# Designing a minibinder against a Legionella LuxR-like protein

The target was the transcription factor LuxR-like autoinducer-binding domain-containing protein from Legionella.

Target sequence: MIHDVPKRIFLPFDEKQELLFNKQLRPLNALGCDYFYYLVSDQTSKSKSYRFCTHEDWMTFYYEEKLIENDPLKRIVEKSNISVLPWNQASFMNKHEKQTMSGRSAFGLYNGVSIVSKFNNKNYIFVLATEHRDHDLARYLLLEKNYELKKLMHGCITSLEGWRA

Starting binder: MSKKDKFVKAVRKEFKERLEEDGFDSEDELVEFLREIAERFGVKLTEKDLKKVADTAMGNKGPKMLAAMMAEIFKILRNQ

Here is the predicted structure of the unmutated complex.
């Protein structure tokens, strides 16, 4: 493996919390997902923000090329009232955003959905995707597996932030 | 940092520098570029691997070239 980077949430969580978080991700394959990205953006303090990604290669490229600065998926879920964004419904503001999506697609990430929960001055962003081109993942998750999806999302938050997150 | 990590970083950096200069005139030139860096860091890539990466990259234009190239490199190295 080019990257034997553990699937861990960096700071401020201890190893026990990370193990509890990883346990929440066990149903991902049963949900039809082979990619998961989780970003918690603290709007009052950037140093308290944290992230996790199942695809270390894409994460490495994404941050080294600073694609986060021009990510239409992140912009739409953070700056609008939309809480669920199937990727095929995203519109781009400029060529840099198109380039970010092209890079994402080059890593096999072209069929996904972004979901955000906003509370306590934090954006809890969940990104799920599949390599299956003809599968309507967003519809499947929201209509057929909604309970399991909500349970996974709740578990991700509570395993790291405690009782009610 | 592993040999593979150093290889990946060097390819990304030097590819961008080369594109800002004269770029690549052919797939073979890109293959040679990749081979040299792989040898420099002791990373084993077959000629089939190198040609696959170069073909993938050259099938794209502009910023997509780098992304496509790096994605293919990551796939090949992950499967070793």
């Amino acid at each position: 493996m080019i990257h034997d980077v553990p699937k861990r949430i960096f700071l401020p969580f201890d190893e026990k919390q990370e193990l509890l978080f990883n346990k929440q991700l066990r149903p991902l394959n049963a949900l039809g997902c082979d990619y998961f990205y989780y970003l918690v953006s603290d709007q009052t303090s950037k140093s308290k923000s944290y992230r996790f990604c199942t695809h270390e290669d894409w994460m490495t490229f994404y941050y080294e090329e600073k694609l986060i600065e021009n990510d239409p998926l992140k912009r739409i879920v953070e700056k609008s009232n939309i809480s669920v964004l199937p990727w095929n419904q995203a519109s781009f503001m400029n060529k840099h955003e198109k380039q970010t999506m092209s890079g994402r697609s080059a890593f096999g990430l072209y069929n996904g959905v972004s979901i955000v929960s906003k509370f306590n001055n934090k954006n809890y962003i969940f990104v799920l995707a599949t390599e299956h081109r003809d599968h309507d993942l967003a519809r499947y998750l929201l209509l057929e597996k909604n309970y399991e999806l909500k349970k996974l999302m709740h578990g991700c938050i509570t395993s790291l932030e405690g009782w009610r997150a | 940092m592993s040999k593979k990590d150093k290889f990946v970083k060097a390819v990304r950096k030097e590819f961008k520098e080369r594109l800002e200069e004269d770029g690549f005139d052919s797939e073979d030139e890109l293959v040679e570029f990749l081979r040299e860096i792989a040898e420099r860091f002791g990373v084993k890539l077959t000629e089939k691997d190198l040609k696959k990466v170069a073909d993938t990259a050259m099938g794209n234009k502009g910023p997509k070239m780098l992304a496509a190239m790096m994605a293919e490199i990551f796939k090949i190295l992950r499967n070793q």

All structures and binding outcomes here came from a model, and none was measured.

## Binder helices 1 and 4

With S2L+F74W installed, the design was predicted to be an inferior binder to the starting baseline. Binder Phe74, on helix 4, had rested against target Ile2, Asp57 and Phe107, while loop residue Ser2 only grazed that isoleucine. The variant could not be placed reliably, so crowding by the larger tryptophan was just one possible cause.

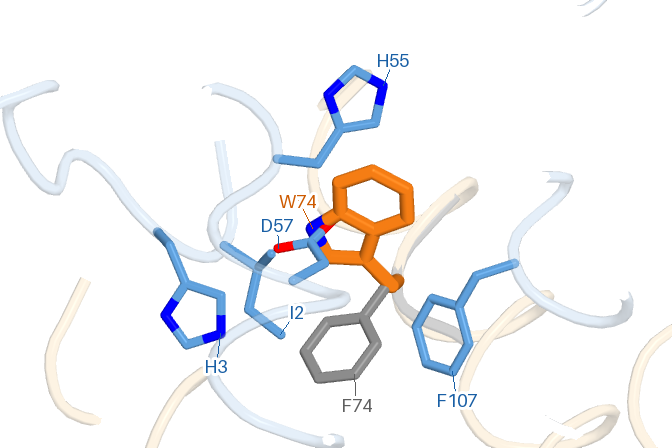
F74W overlaid on the baseline pose near target Ile2, Asp57 and Phe107, with the old side chain gray, the new one orange and target residues blue. In every panel, a dashed line is a polar contact in that particular model; some don't hold up in repeat predictions, and the text doesn't count them.

Predicted affinity after V8Y+P63Y+L66N+F74E was sharply reduced. Binder Val8 had brushed target Ile2, and binder Pro63 and Leu66 had met target Gln99 and Phe61, respectively. No dependable pose emerged. Two hydrophobic contact residues had turned polar, and Glu74 may have repelled target Asp57.

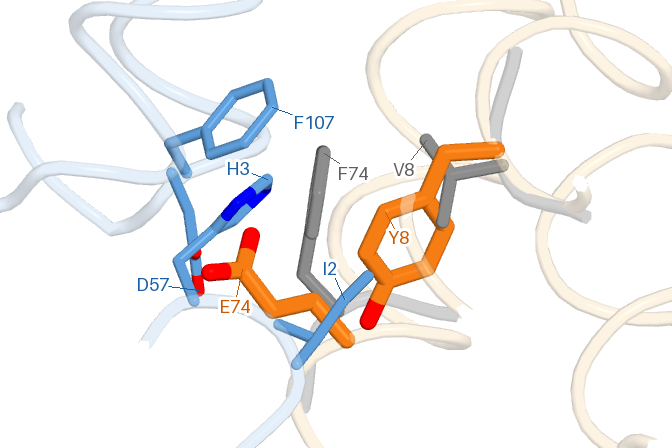
F74E and V8Y overlaid on the baseline pose, near target Ile2, Asp57 and Phe107.

Following K4M+V8L+K16R+P63L, the target was expected to be bound less well than by the baseline. Binder Lys4 had leaned on target Ile2, and binder Lys16 had formed a salt bridge with target Glu65. Arginine kept that charge and the other replacements were hydrophobic, but without a trustworthy pose the contacts offered no explanation.

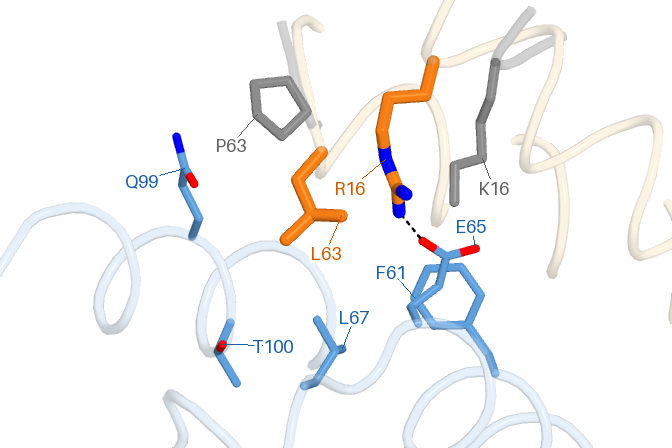
P63L and K16R with target Phe61, Glu65, Leu67 and Gln99.

For K9L+K16N+F74I+L77V, computed binding was far weaker than the baseline's, and the pose was uncertain. The binder gave up the charge facing target Glu65, a lysine skimming target Glu64 and the ring against target Phe107. Its Leu77, which had touched target Ile2, was also shortened. These losses plausibly added up.

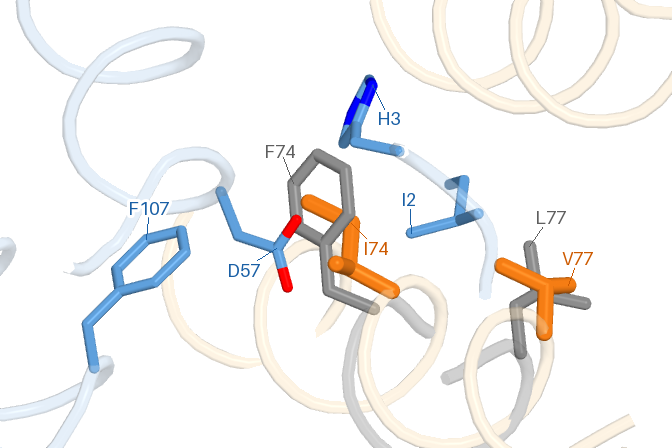
F74I and L77V overlaid on the baseline pose, near target Ile2, Asp57 and Phe107.

D55K+F74K made a much poorer binder in the model, with no settled placement. Binder Asp55, on helix 3, had made no lasting contact, so suspicion fell on position 74. Lysine might have seemed a good partner for target Asp57, but it probably could not replace the ring's broad packing surface.

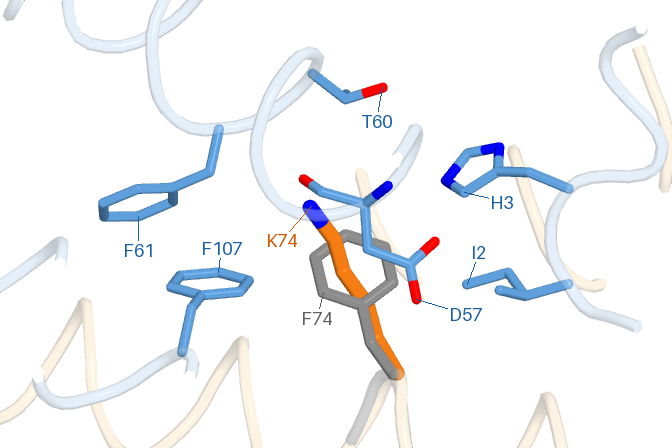
F74K overlaid on the baseline pose, near target Asp57, Thr60, Phe61 and Phe107.

Modelled affinity after K64Y+R78W fell steeply. Binder Lys64 had lain against target Ser102, and binder Arg78 had paired with target Asp57. Tryptophan could not preserve that salt bridge, a likely cost, although the new pose was unresolved and neither change was tried alone.

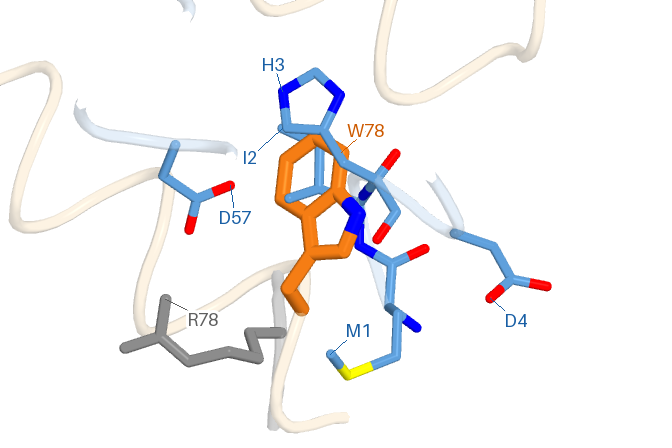
R78W overlaid on the baseline pose, near target Ile2, His3, Asp4 and Asp57.

Following P63I+F74Y, the target was predicted to be bound far better, and this design became the baseline. Binder Ile63 kept the contact with target Gln99. Binder Tyr74 still met target Asp57 and Phe107 but exchanged Ile2 for Thr60. The pose shifted, bringing binder Ala67 against target Gly103 and Phe107. Tyrosine's hydroxyl-tipped ring may have suited this partly polar patch, though the two changes shared the credit.

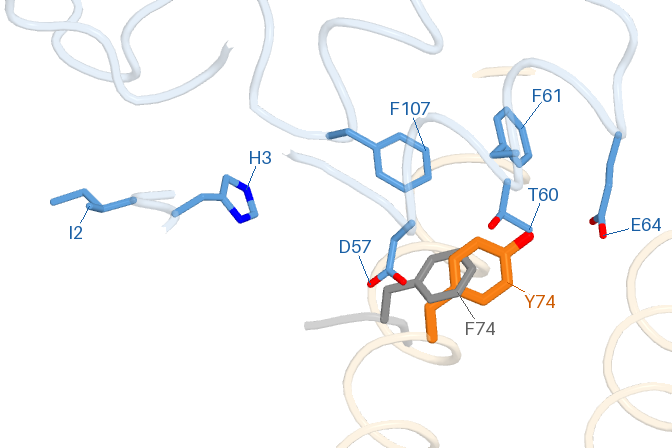
F74Y with target Asp57, Thr60, Phe61, Glu64 and Phe107.

## Binder position 63 and the surrounding scaffold

The K9E+T56D+K61E+I63F design had stronger computed binding than the baseline, and all four changes were carried forward. Where binder Ile63 had reached only target Gln99, Phe63 also reached target Phe61 and Leu67, although binder Ala67 lost its recently gained contacts. None of the new acidic residues touched the target consistently, making the ring's hydrophobic packing the likeliest, but unproven, explanation.

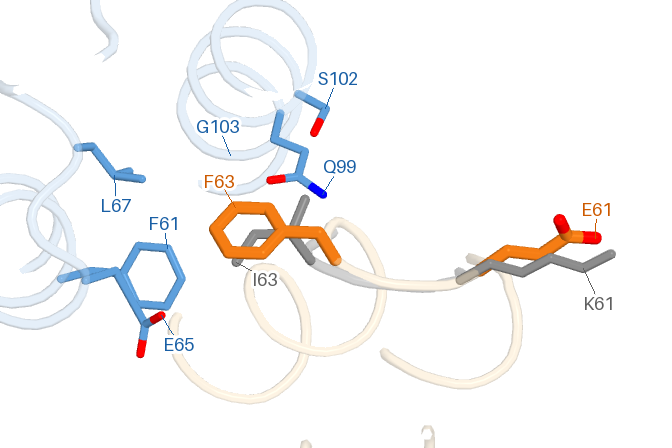
I63F and K61E with target Phe61, Glu65, Leu67 and Gln99.

With F63I+M65K in place, the binder was predicted to be markedly inferior and had no reliable pose. It lost the ring that had met target Phe61 and Leu67. Yet isoleucine had served in the previous baseline, so putting a charge in place of binder Met65, which lacked a stable target contact, may also have disturbed helix 4.

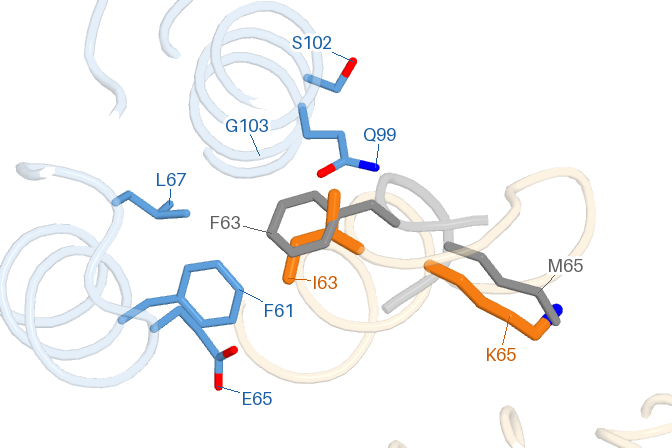
F63I and M65K with target Phe61, Leu67 and Gln99.

Expected affinity after F41Y+G59K was essentially unchanged, and the baseline stayed. These binder positions, on helices 2 and 3, did not engage the target before or after. Binder Arg12 and Phe63 picked up packing against target Glu65, with no evident benefit.

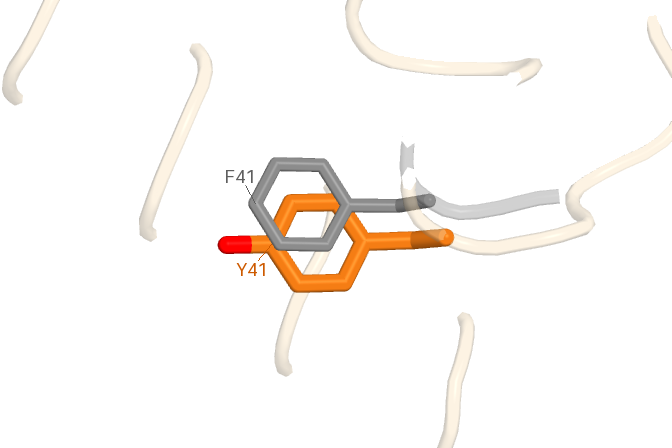
F41Y, with no target residue near enough to draw.

## The target's acidic residues and aromatic patch

Following D5E+R12N, the model had the target bound less well than by the baseline. Binder Arg12 had formed salt bridges with target Glu64 and Glu65, also packing against Glu64 and hydrogen bonding to its backbone. The short, neutral Asn12 managed only a hydrogen bond to target Glu65. Binder Glu5 gained packing against target Ile2 and His3 and hydrogen bonds to the latter, apparently too little to compensate.

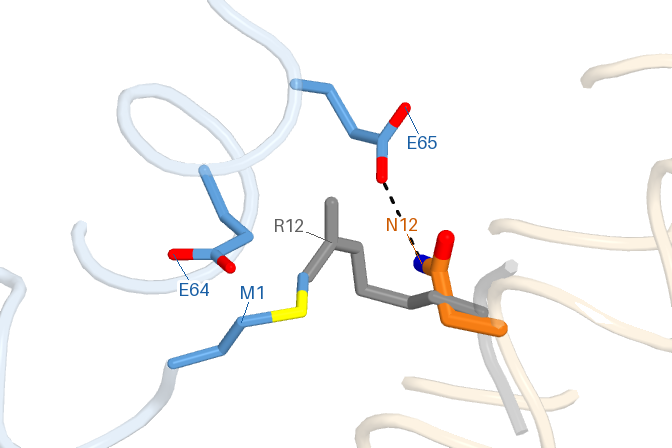
R12N with target Met1, Glu64 and Glu65.

For K64A+Y74K, predicted binding was weaker than the baseline's. Binder Tyr74 had spanned target Asp57, Thr60, Phe61 and Phe107, whereas Lys74 met only Asp57, through packing and a backbone hydrogen bond. Binder position 64 remained marginal. Elsewhere, binder Glu9 approached the like-charged target Glu64, and binder Arg12 lost its backbone hydrogen bond. Lost aromatic packing seemed the main cost.

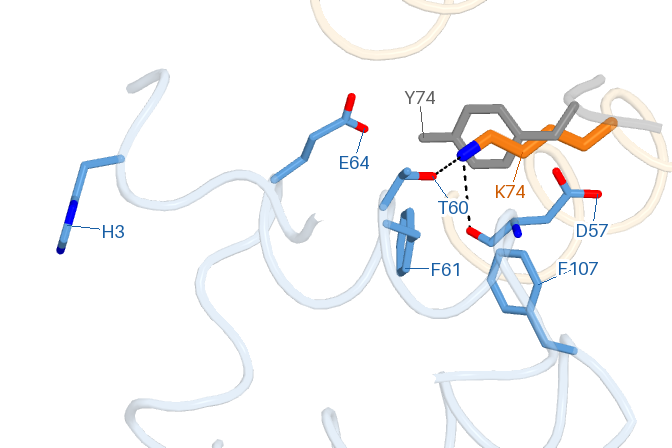
Y74K with target Asp57, Thr60, Phe61 and Phe107.

Installing F63P+Y74F, which restored two starting residues, gave a far inferior binder in the prediction. The binder docked differently: its Pro63 had no lasting contact, and its Phe74 moved to target Phe61, Leu67, Gln99, Ser102 and Gly103. That was roughly the site binder Phe63 had vacated, hinting that this patch favored a ring.

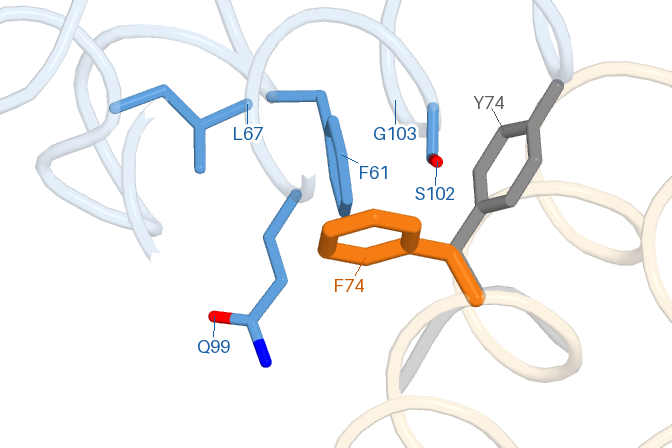
Y74F with the old binder overlaid on the new pose, near target Phe61, Leu67 and Gln99.

Computed affinity after K64Q+L66V was greatly reduced. Binder Gln64 turned a glancing contact with target Ser102 into a hydrogen bond, and binder Val66 still touched target Phe61, while binder Arg12 lost its bond to the target Glu64 backbone. These contacts hardly explained so large a drop. Valine's shorter reach and lower helix propensity may have contributed.

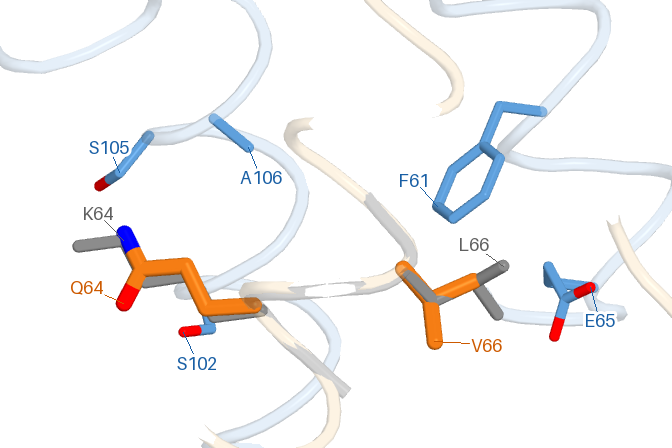
K64Q and L66V with target Phe61, Ser102, Ser105 and Ala106.

Following E20D+F63P, the target was expected to be bound far worse than by the baseline. Binder position 20, on helix 1, stayed out of contact. The pose changed, and in place of Phe63's packing, binder Pro63 merely grazed target Asp57. Binder Tyr74 was still present, so it apparently could not hold the arrangement by itself.

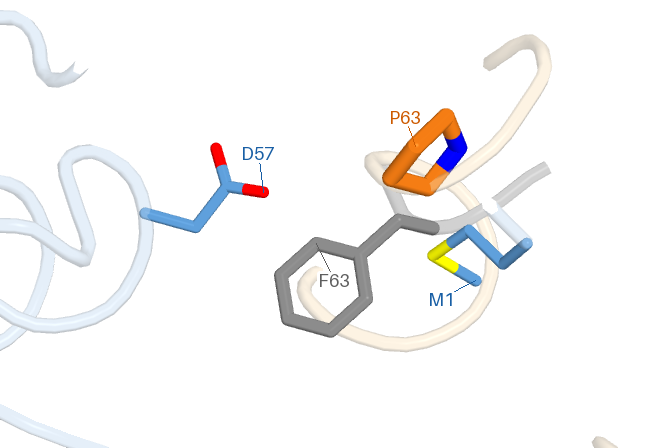
F63P with the old binder overlaid on the new pose, near target Met1 and Asp57.

The R12E+A71Y design showed much weaker modelled binding than the baseline and no credible pose. Binder Glu12 reversed the charge facing target Glu64 and Glu65, inviting repulsion. Binder Ala71 had sat against target Phe107, where tyrosine may not have fitted. Either change could have done the damage.

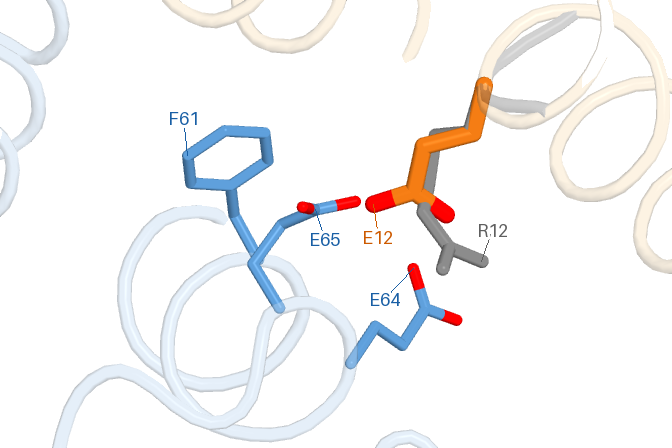
R12E overlaid on the baseline pose, near target Phe61, Glu64 and Glu65.

With R12N+K64S installed, the binder was predicted to be far inferior. Binder Asn12 again replaced the salt bridges with a hydrogen bond to target Glu65, and binder Tyr74 lost touch with target Thr60. Binder Ser64 hydrogen bonded to target Ser102, but as with glutamine, that bond did not rescue the design.

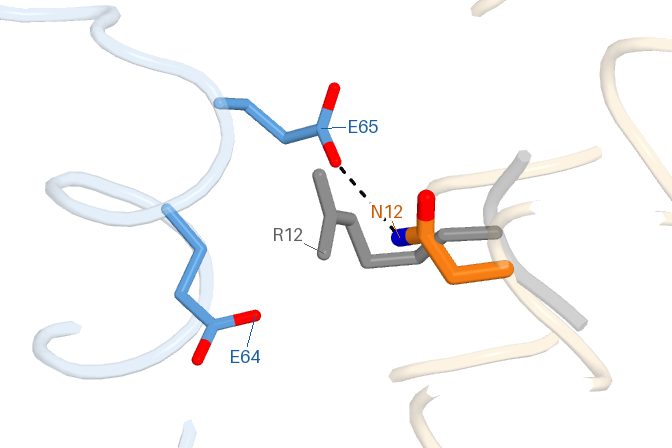
R12N with target Glu64 and Glu65.

Predicted affinity after D25K+F63Y was improved, and both changes were kept. Binder loop position 25 had no steady partner either way. Binder Tyr63 retained target Phe61 and Gln99, traded Leu67 for Gly103, and added a hydrogen bond to target Glu65. Binder Ala67 also regained target Gly103. The hydroxyl probably helped by serving a polar neighbor while the ring stayed packed, though the loop's charge reversal could also have mattered.

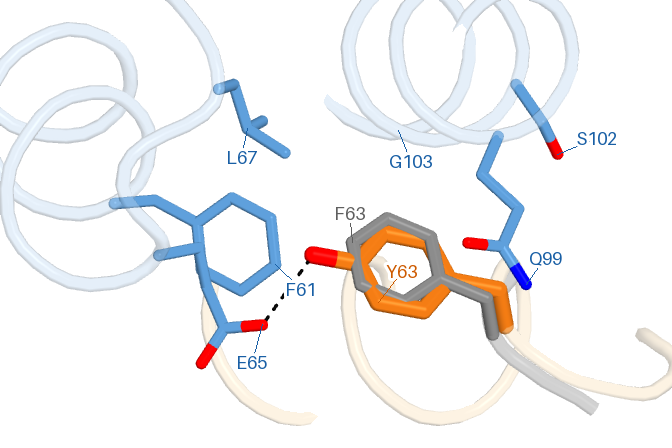
F63Y with target Phe61, Glu65, Leu67, Gln99 and Gly103.

## The interface as a whole

The best design carried K9E+D25K+T56D+K61E+P63Y+F74Y. It was predicted to bind far better than the start, with a confidently modelled interface.

Its sequence: MSKKDKFVEAVRKEFKERLEEDGFKSEDELVEFLREIAERFGVKLTEKDLKKVADDAMGNEGYKMLAAMMAEIYKILRNQ

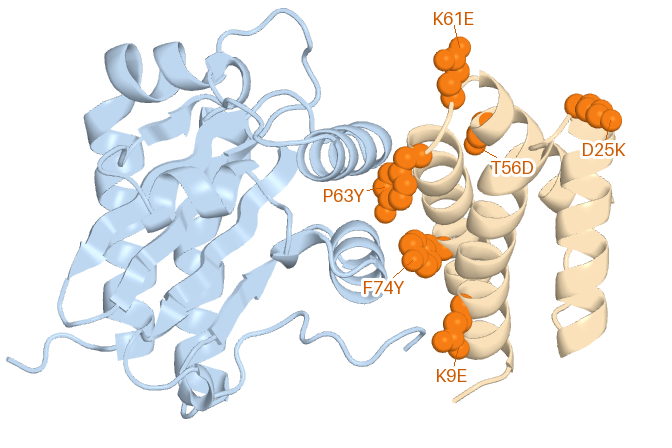
The final complex, with the target pale blue, the binder pale orange and side chains that differ from the start as orange spheres.

The predictions favored tyrosines at binder positions 63 and 74, where target aromatics lay beside acids. In the final model both rings touched target Phe61, and Tyr74 also met target Phe107. Tyr63 hydrogen bonded to target Glu65 and Tyr74 to target Glu64. Context mattered, since Tyr63 had not saved the design that also carried Tyr8, Asn66 and Glu74.

Between the rings, the favored binder kept nonpolar Leu66, Ala67 and Met70 against target Phe61, and a small Ala71 against target Phe107. Around them it kept positive charges: Arg12 for target Glu64 and Glu65, Lys16 for target Glu65, and Arg78 for target Asp57.

The predictions disfavored designs with proline at binder position 63, with tryptophan or a nonaromatic residue at 74, or without those salt bridges. Designs that replaced binder Lys64, Leu66 or Ala71 also lost ground, though always alongside other changes. Added hydrogen bonds were favored when the aromatic packing and charge pairs stayed intact, as with Tyr63, but did not appear to substitute for either.